Substitutions in a minibinder against ribosome-binding factor A

The target is ribosome-binding factor A from the Parcubacteria group.

Target sequence: MKTTKAEKMREAIRHAAAEFMAEASNRTSLVTVTNVHLAKRGDSATVLITVFPDDKEKEALEFASRQGGALRDFISKRISLQRVPYISFALDVGEKNRQKLDELSNS

Starting binder sequence: NDDGTAQGKKNIKAIELIVLKIDHLMKKNDGRVSDMTKLNLAFFVKKLGLSREKYVRLMKKVLEKKRKKLGKYYDLVEKVALEIMDIVEKLRQ

All structures and binding outcomes described here are computed, and none is measured.

1. The binder mutant p.His24Asp/p.Met36Val/p.Asn40Tyr scores far below the starting design. It has no reliable predicted placement, so only its former contacts are known: His24 against target Phe52, Met36 against target Arg14, and Asn40 beside target Thr32, hydrogen-bonded to the Val33 backbone. Disturbing any of these could be responsible.

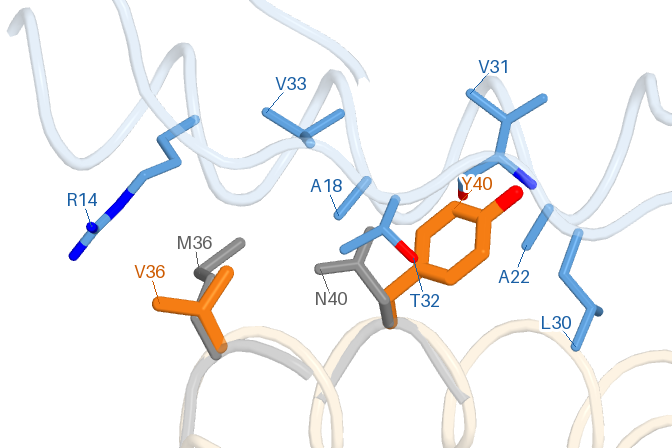
Binder p.Asn40Tyr/p.Met36Val overlaid on the earlier pose near target Arg14, Thr32 and Val33, with old side chains gray, new ones orange and target residues blue. The close-ups each come from a single predicted structure, whose polar contacts are dashed; the text counts only contacts that most of the models share.

2. With p.Lys47Gln/p.Leu48Met, predicted binding is much weaker, and the complex is again uncertain. In the starting design, Lys47 lies against target Glu23 and Leu48 only grazes target Arg27. These modest contacts do not explain so large a fall.

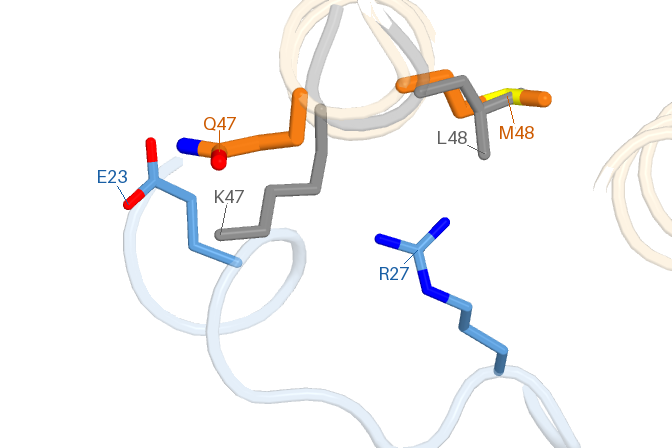
Binder p.Lys47Gln/p.Leu48Met overlaid on the earlier pose beside target Glu23 and Arg27.

3. The mutant p.Met36Phe/p.Phe44Tyr comes out far ahead in the prediction and becomes the current lead. Both positions lie in the binder's second helix. Phe36 extends its reach from target Arg14 to His15 and Val33. Tyr44 keeps target Leu30, exchanges Arg27 for Ala22 and Ser25, and hydrogen-bonds to the Val31 backbone, plausibly anchoring the ring through its added hydroxyl. Binder Lys47 gains a bond to the target Ser25 backbone, while binder Lys28 loses its salt bridge to Glu103. Neither substitution can be credited alone.

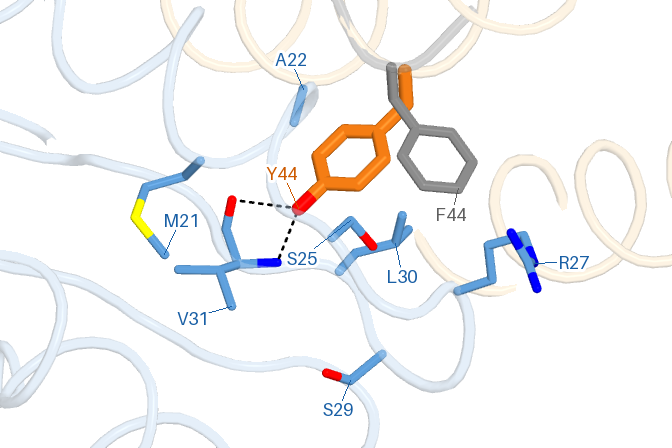
Binder p.Phe44Tyr among target Ala22, Ser25, Leu30 and Val31.

4. Next, p.His24Phe/p.Phe36Asp/p.Phe43His falls far behind in the prediction, without a dependable pose. In the current lead, His24 meets target Phe52, Phe36 covers Arg14, His15 and Val33, and Phe43 rests on the target helix at His15, Ala18 and Glu19. Replacing both phenylalanines with polar residues probably sacrifices hydrophobic packing.

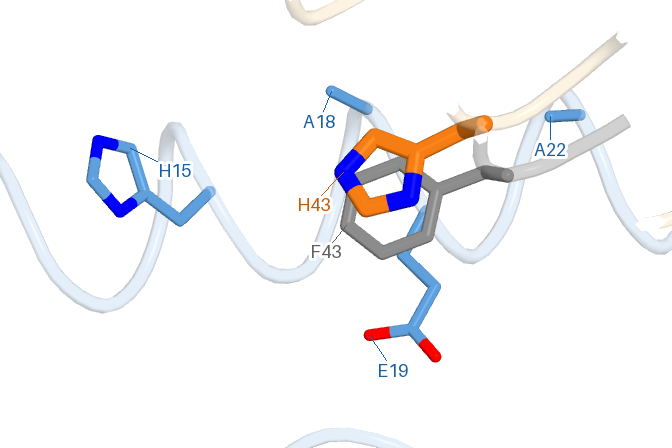
Binder p.Phe43His beside target His15, Ala18 and Glu19.

5. The combination p.Leu17Ile/p.Phe36Tyr/p.Tyr44Ile scores far below the current lead. Ile17 retains target Ser29, Leu30 and Phe52 and adds Thr28. Tyr36 exchanges target His15 for Thr34 and bonds to the Arg14 backbone. Ile44 keeps the tyrosine's neighbours but cannot hydrogen-bond to Val31, and binder Lys47 loses a bond to the target Glu23 backbone. With packing largely preserved, the missing hydrogen bonds are a plausible cause.

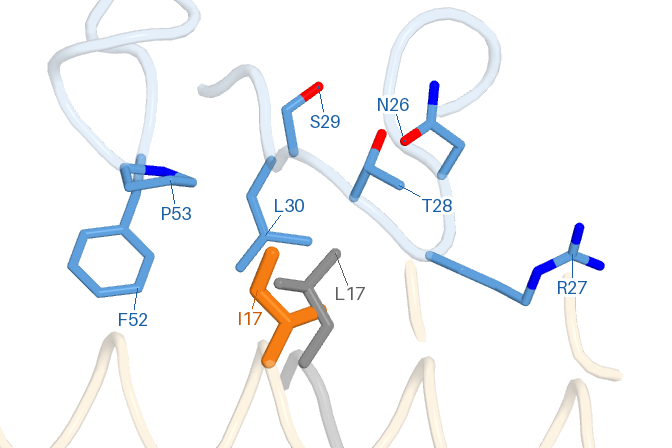
Binder p.Leu17Ile near target Thr28, Ser29, Leu30 and Phe52.

6. For p.Leu17Ile/p.Phe43Arg/p.Lys47Leu, predicted binding is much weaker, and no trustworthy arrangement emerges. Leu17 ordinarily touches target Ser29, Leu30 and Phe52. Arginine brings charge to the site where Phe43 covers target Ala18, and leucine cannot reproduce the side-chain bonding of Lys47 to the target backbone at Glu23 and Ser25. Their separate effects are unresolved.

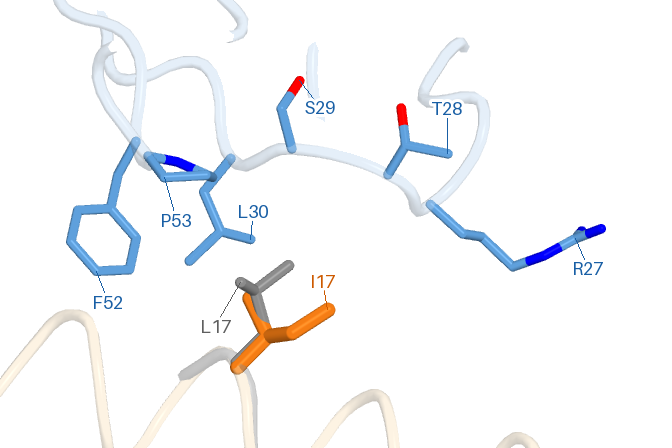
Binder p.Leu17Ile overlaid on the earlier pose near target Ser29, Leu30 and Phe52.

7. The prediction places p.Lys21Pro/p.Phe36Asp/p.Phe43Gly far behind, with its position on the target unsettled. Proline may disrupt the first helix where Lys21 meets target Leu30 and Phe52. Aspartate and glycine also strip the second helix of the rings that flank target His15.

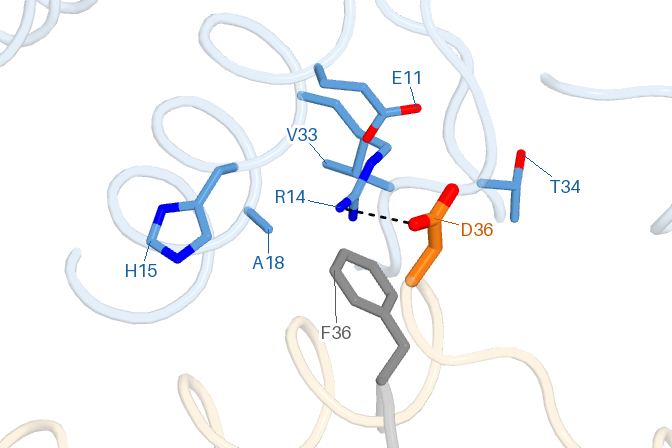
Binder p.Phe36Asp near target Arg14, His15 and Val33.

8. The mutant p.Leu20Phe/p.Lys21Ile/p.Tyr44Trp scores far below the current lead and yields no credible complex. Leu20 and Lys21 both contact target Phe52 in the lead, so a bulkier ring and a branched side chain may fit poorly there. Tryptophan also lacks the Tyr44 hydroxyl available to target Val31.

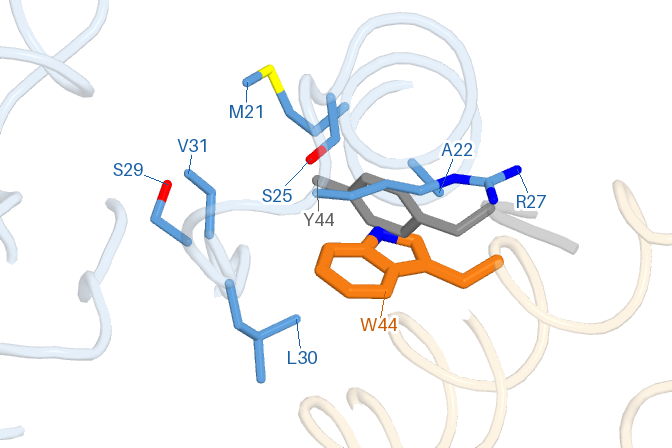
Binder p.Tyr44Trp among target Ala22, Ser25, Leu30 and Val31.

9. The pair p.Lys21Tyr/p.Asp30Asn is predicted to bind more tightly and becomes the current lead. Tyr21 preserves the contacts with target Leu30 and Phe52 and adds a hydrogen bond to Thr32, suiting a strand surface that is both hydrophobic and polar. Binder position 30, in a loop, has no persistent target contact before or after. Tyrosine is therefore the likelier contributor, although it is not tested alone.

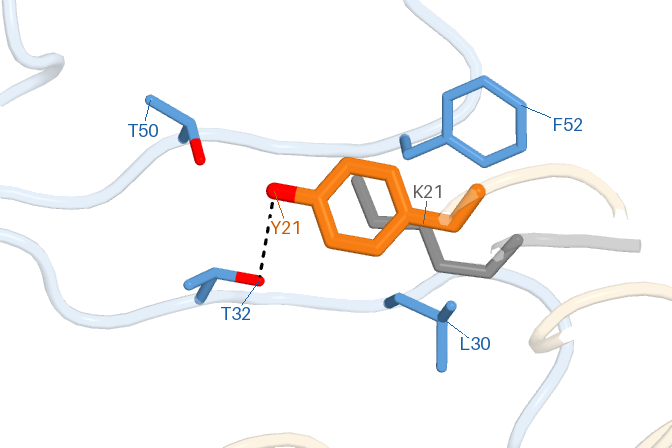
Binder p.Lys21Tyr beside target Leu30, Thr32 and Phe52.

10. The mutant p.Asn40His/p.Lys47Gly scores about level with the current lead, which is retained. His40 keeps target Thr32 and the Val33 backbone bond, adding packing against Ala18 and Val33 and a bond to the Val31 backbone. Gly47 gives up bonds to target Ala22, Glu23, Ser25 and Arg27, but removes a positive charge near Arg27. Binder Phe36 loses contact with Val33. Gains and losses may cancel.

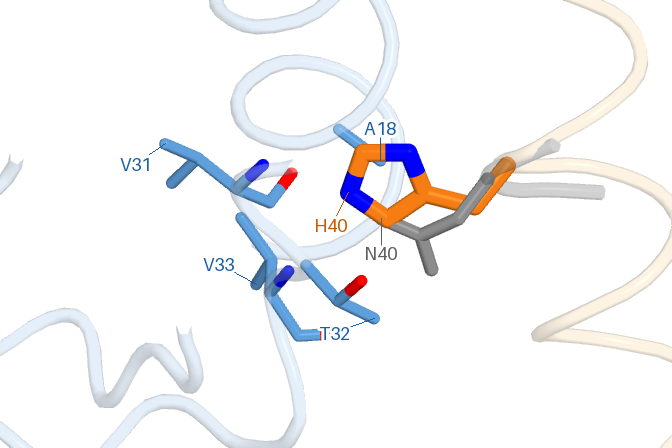
Binder p.Asn40His near target Ala18, Val31, Thr32 and Val33.

11. Introducing p.Leu17Tyr/p.Leu39His leaves the binder far behind in the prediction. Tyr17 keeps target Leu30 and reaches Thr28 but loses Ser29 and Phe52, while His39 abandons the leucine's contact with target His15. Both helices thus lose packing, suggesting that the leucines fit better.

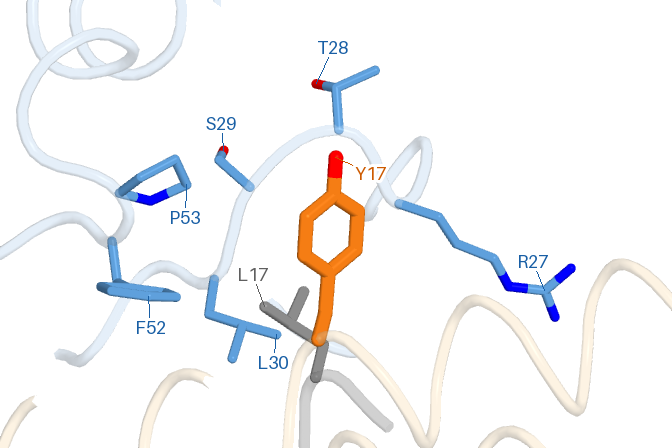
Binder p.Leu17Tyr near target Thr28, Leu30 and Phe52.

12. The mutant p.Phe36Tyr/p.Leu39Lys/p.Lys47Ala scores below the current lead, and its pose shifts. Tyr36 leaves target Arg14, His15 and Val33 for Glu95. Lys39 loses target His15 and approaches Arg14, where like charges may repel. Ala47 lacks the lysine's hydrogen bonds and meets target Glu19. Binder Lys10 gains contact with target Arg27, another positive residue, but the first helix loses the links from Leu17 to Phe52, Ile18 to Leu30 and Tyr21 to Thr32.

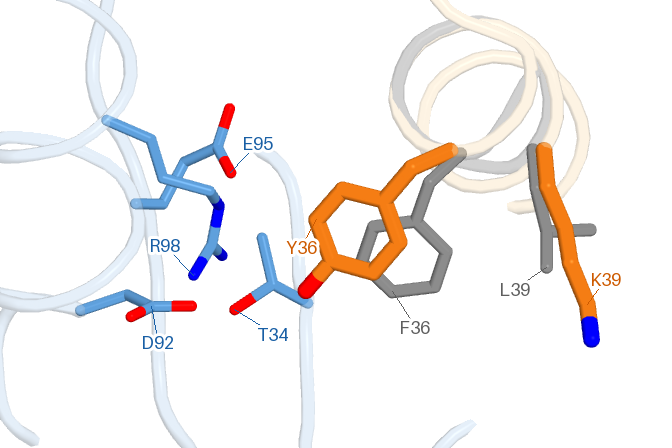
Binder p.Phe36Tyr/p.Leu39Lys near target Thr34, Glu95 and Arg98, with the old binder overlaid on the new pose.

13. With p.Met26Leu/p.Phe36Met/p.Lys47Ala, the binder comes out ahead in the prediction, and this mutant becomes the current lead. Position 26 stays off the interface. The restored Met36 touches target Thr34 instead of Arg14, His15 and Val33. Ala47 only brushes target Ala22 and Arg27, while binder Ala14 gains contact with Arg27. Relief of repulsion between Lys47 and Arg27 may help, but earlier mutants lacking that lysine do not improve, so the gain remains partly unexplained.

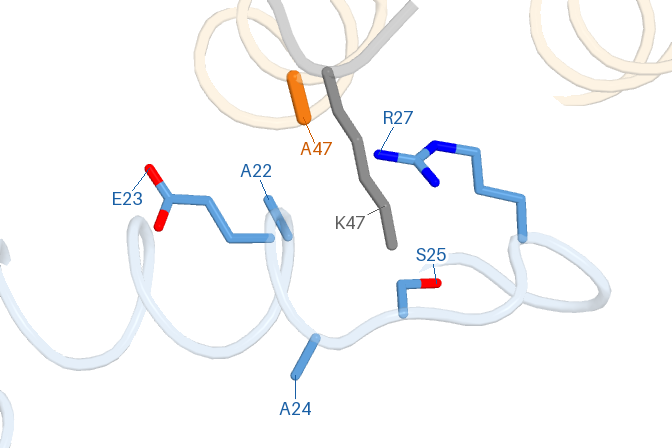
Binder p.Lys47Ala near target Ala22, Glu23 and Arg27.

14. The mutant p.Tyr21Lys/p.Asn30Gly/p.Arg32Lys is predicted to bind much more weakly. Lys21 still contacts target Leu30 and Phe52, but the hydrogen bond to Thr32 disappears. In the binder's loop, Gly30 loses a faint contact with target Asn106, and position 32 has no lasting partner. This supports a role for Tyr21, although altered loop flexibility could contribute.

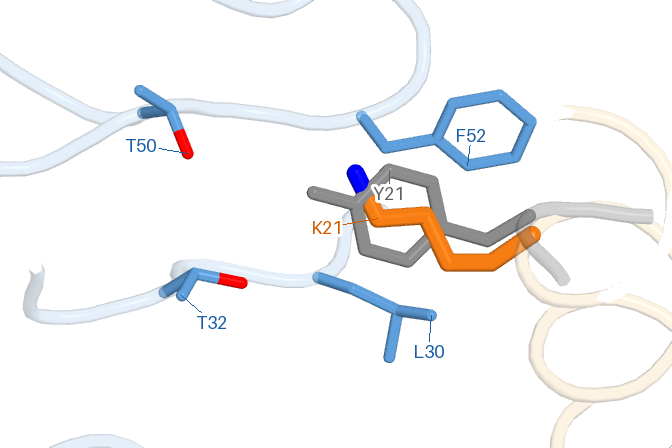
Binder p.Tyr21Lys beside target Leu30, Thr32 and Phe52.

15. The pair p.Lys28Arg/p.Leu91Asp falls behind in the prediction. Arg28 forms a salt bridge with target Glu103, replacing the lysine's contact with Gln99 and backbone hydrogen bond to Asn106. Position 91 remains off the interface, but aspartate may destabilize the binder's fourth helix, so the loss cannot be assigned to arginine.

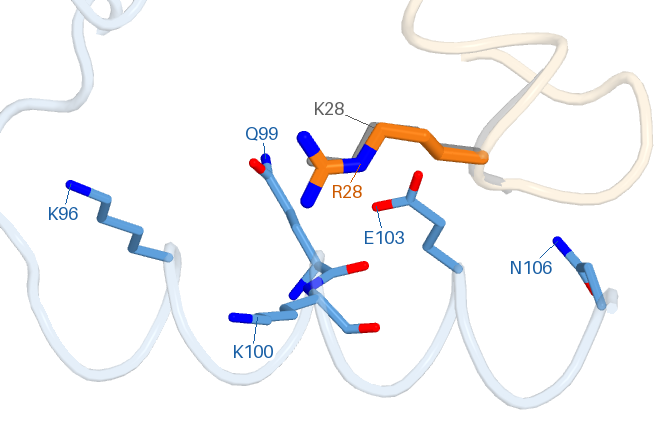
Binder p.Lys28Arg near target Gln99, Glu103 and Asn106.

16. The mutant p.Tyr44Trp/p.Lys46His scores far below the current lead. Trp44 retains target Ala22, Ser25 and Leu30 and adds Arg27, and binder Leu41 gains Leu30, yet the bond to the Val31 backbone is lost. Position 46 is peripheral, grazing target Glu19 and Glu23 as lysine and only Glu23 as histidine. Extra packing apparently cannot replace the tyrosine's hydrogen bond.

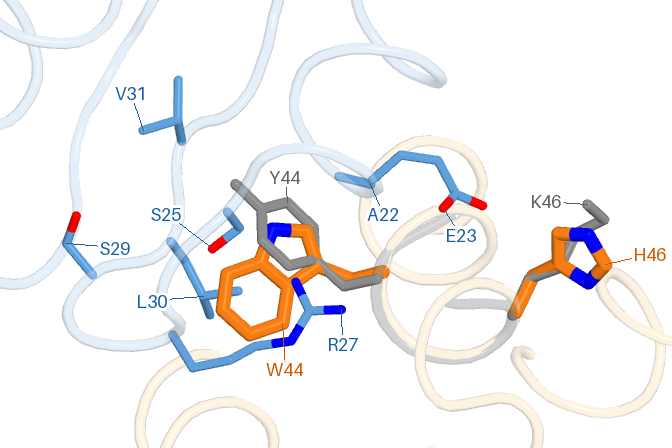
Binder p.Tyr44Trp/p.Lys46His near target Glu23, Arg27, Leu30 and Val31.

The best design is mutant 13, which scores far above the start and has a confidently predicted interface. Its net substitutions are p.Lys21Tyr/p.Met26Leu/p.Asp30Asn/p.Phe44Tyr/p.Lys47Ala.

Final binder sequence: NDDGTAQGKKNIKAIELIVLYIDHLLKKNNGRVSDMTKLNLAFYVKALGLSREKYVRLMKKVLEKKRKKLGKYYDLVEKVALEIMDIVEKLRQ

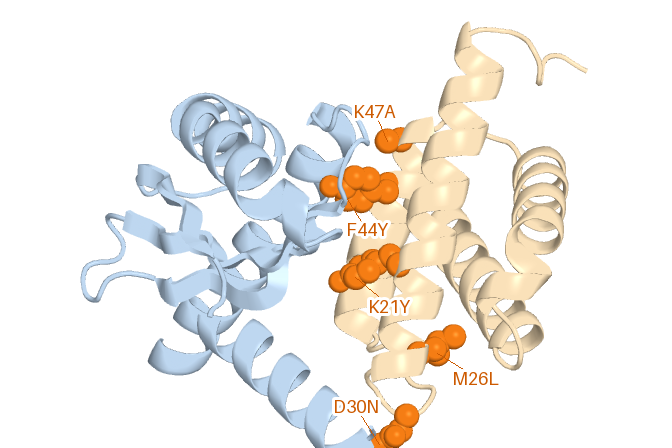
The final complex, with the target pale blue, the binder pale orange and side chains differing from the start as orange spheres.

For this target, the predictions favor hydrophobic packing combined with well-placed hydrogen bonds. On the binder's first helix, Leu17, Ile18, Leu20, Tyr21 and His24 cover target Leu30 and Phe52, with Tyr21 also bonding to Thr32. On the second, they favor Phe43 against the target helix, Tyr44 bonded to the target Val31 backbone, and asparagine or possibly histidine at 40 bonded to the Val33 backbone. Binder position 36 accommodates methionine or phenylalanine, and 47 can be small and uncharged. The predictions argue against losing either tyrosine, placing polar residues at 39 or 43, using aspartate or tyrosine at 36, and perhaps bringing positive charge near target Arg14 or Arg27. Because every mutant combines substitutions, each of these preferences is an inference.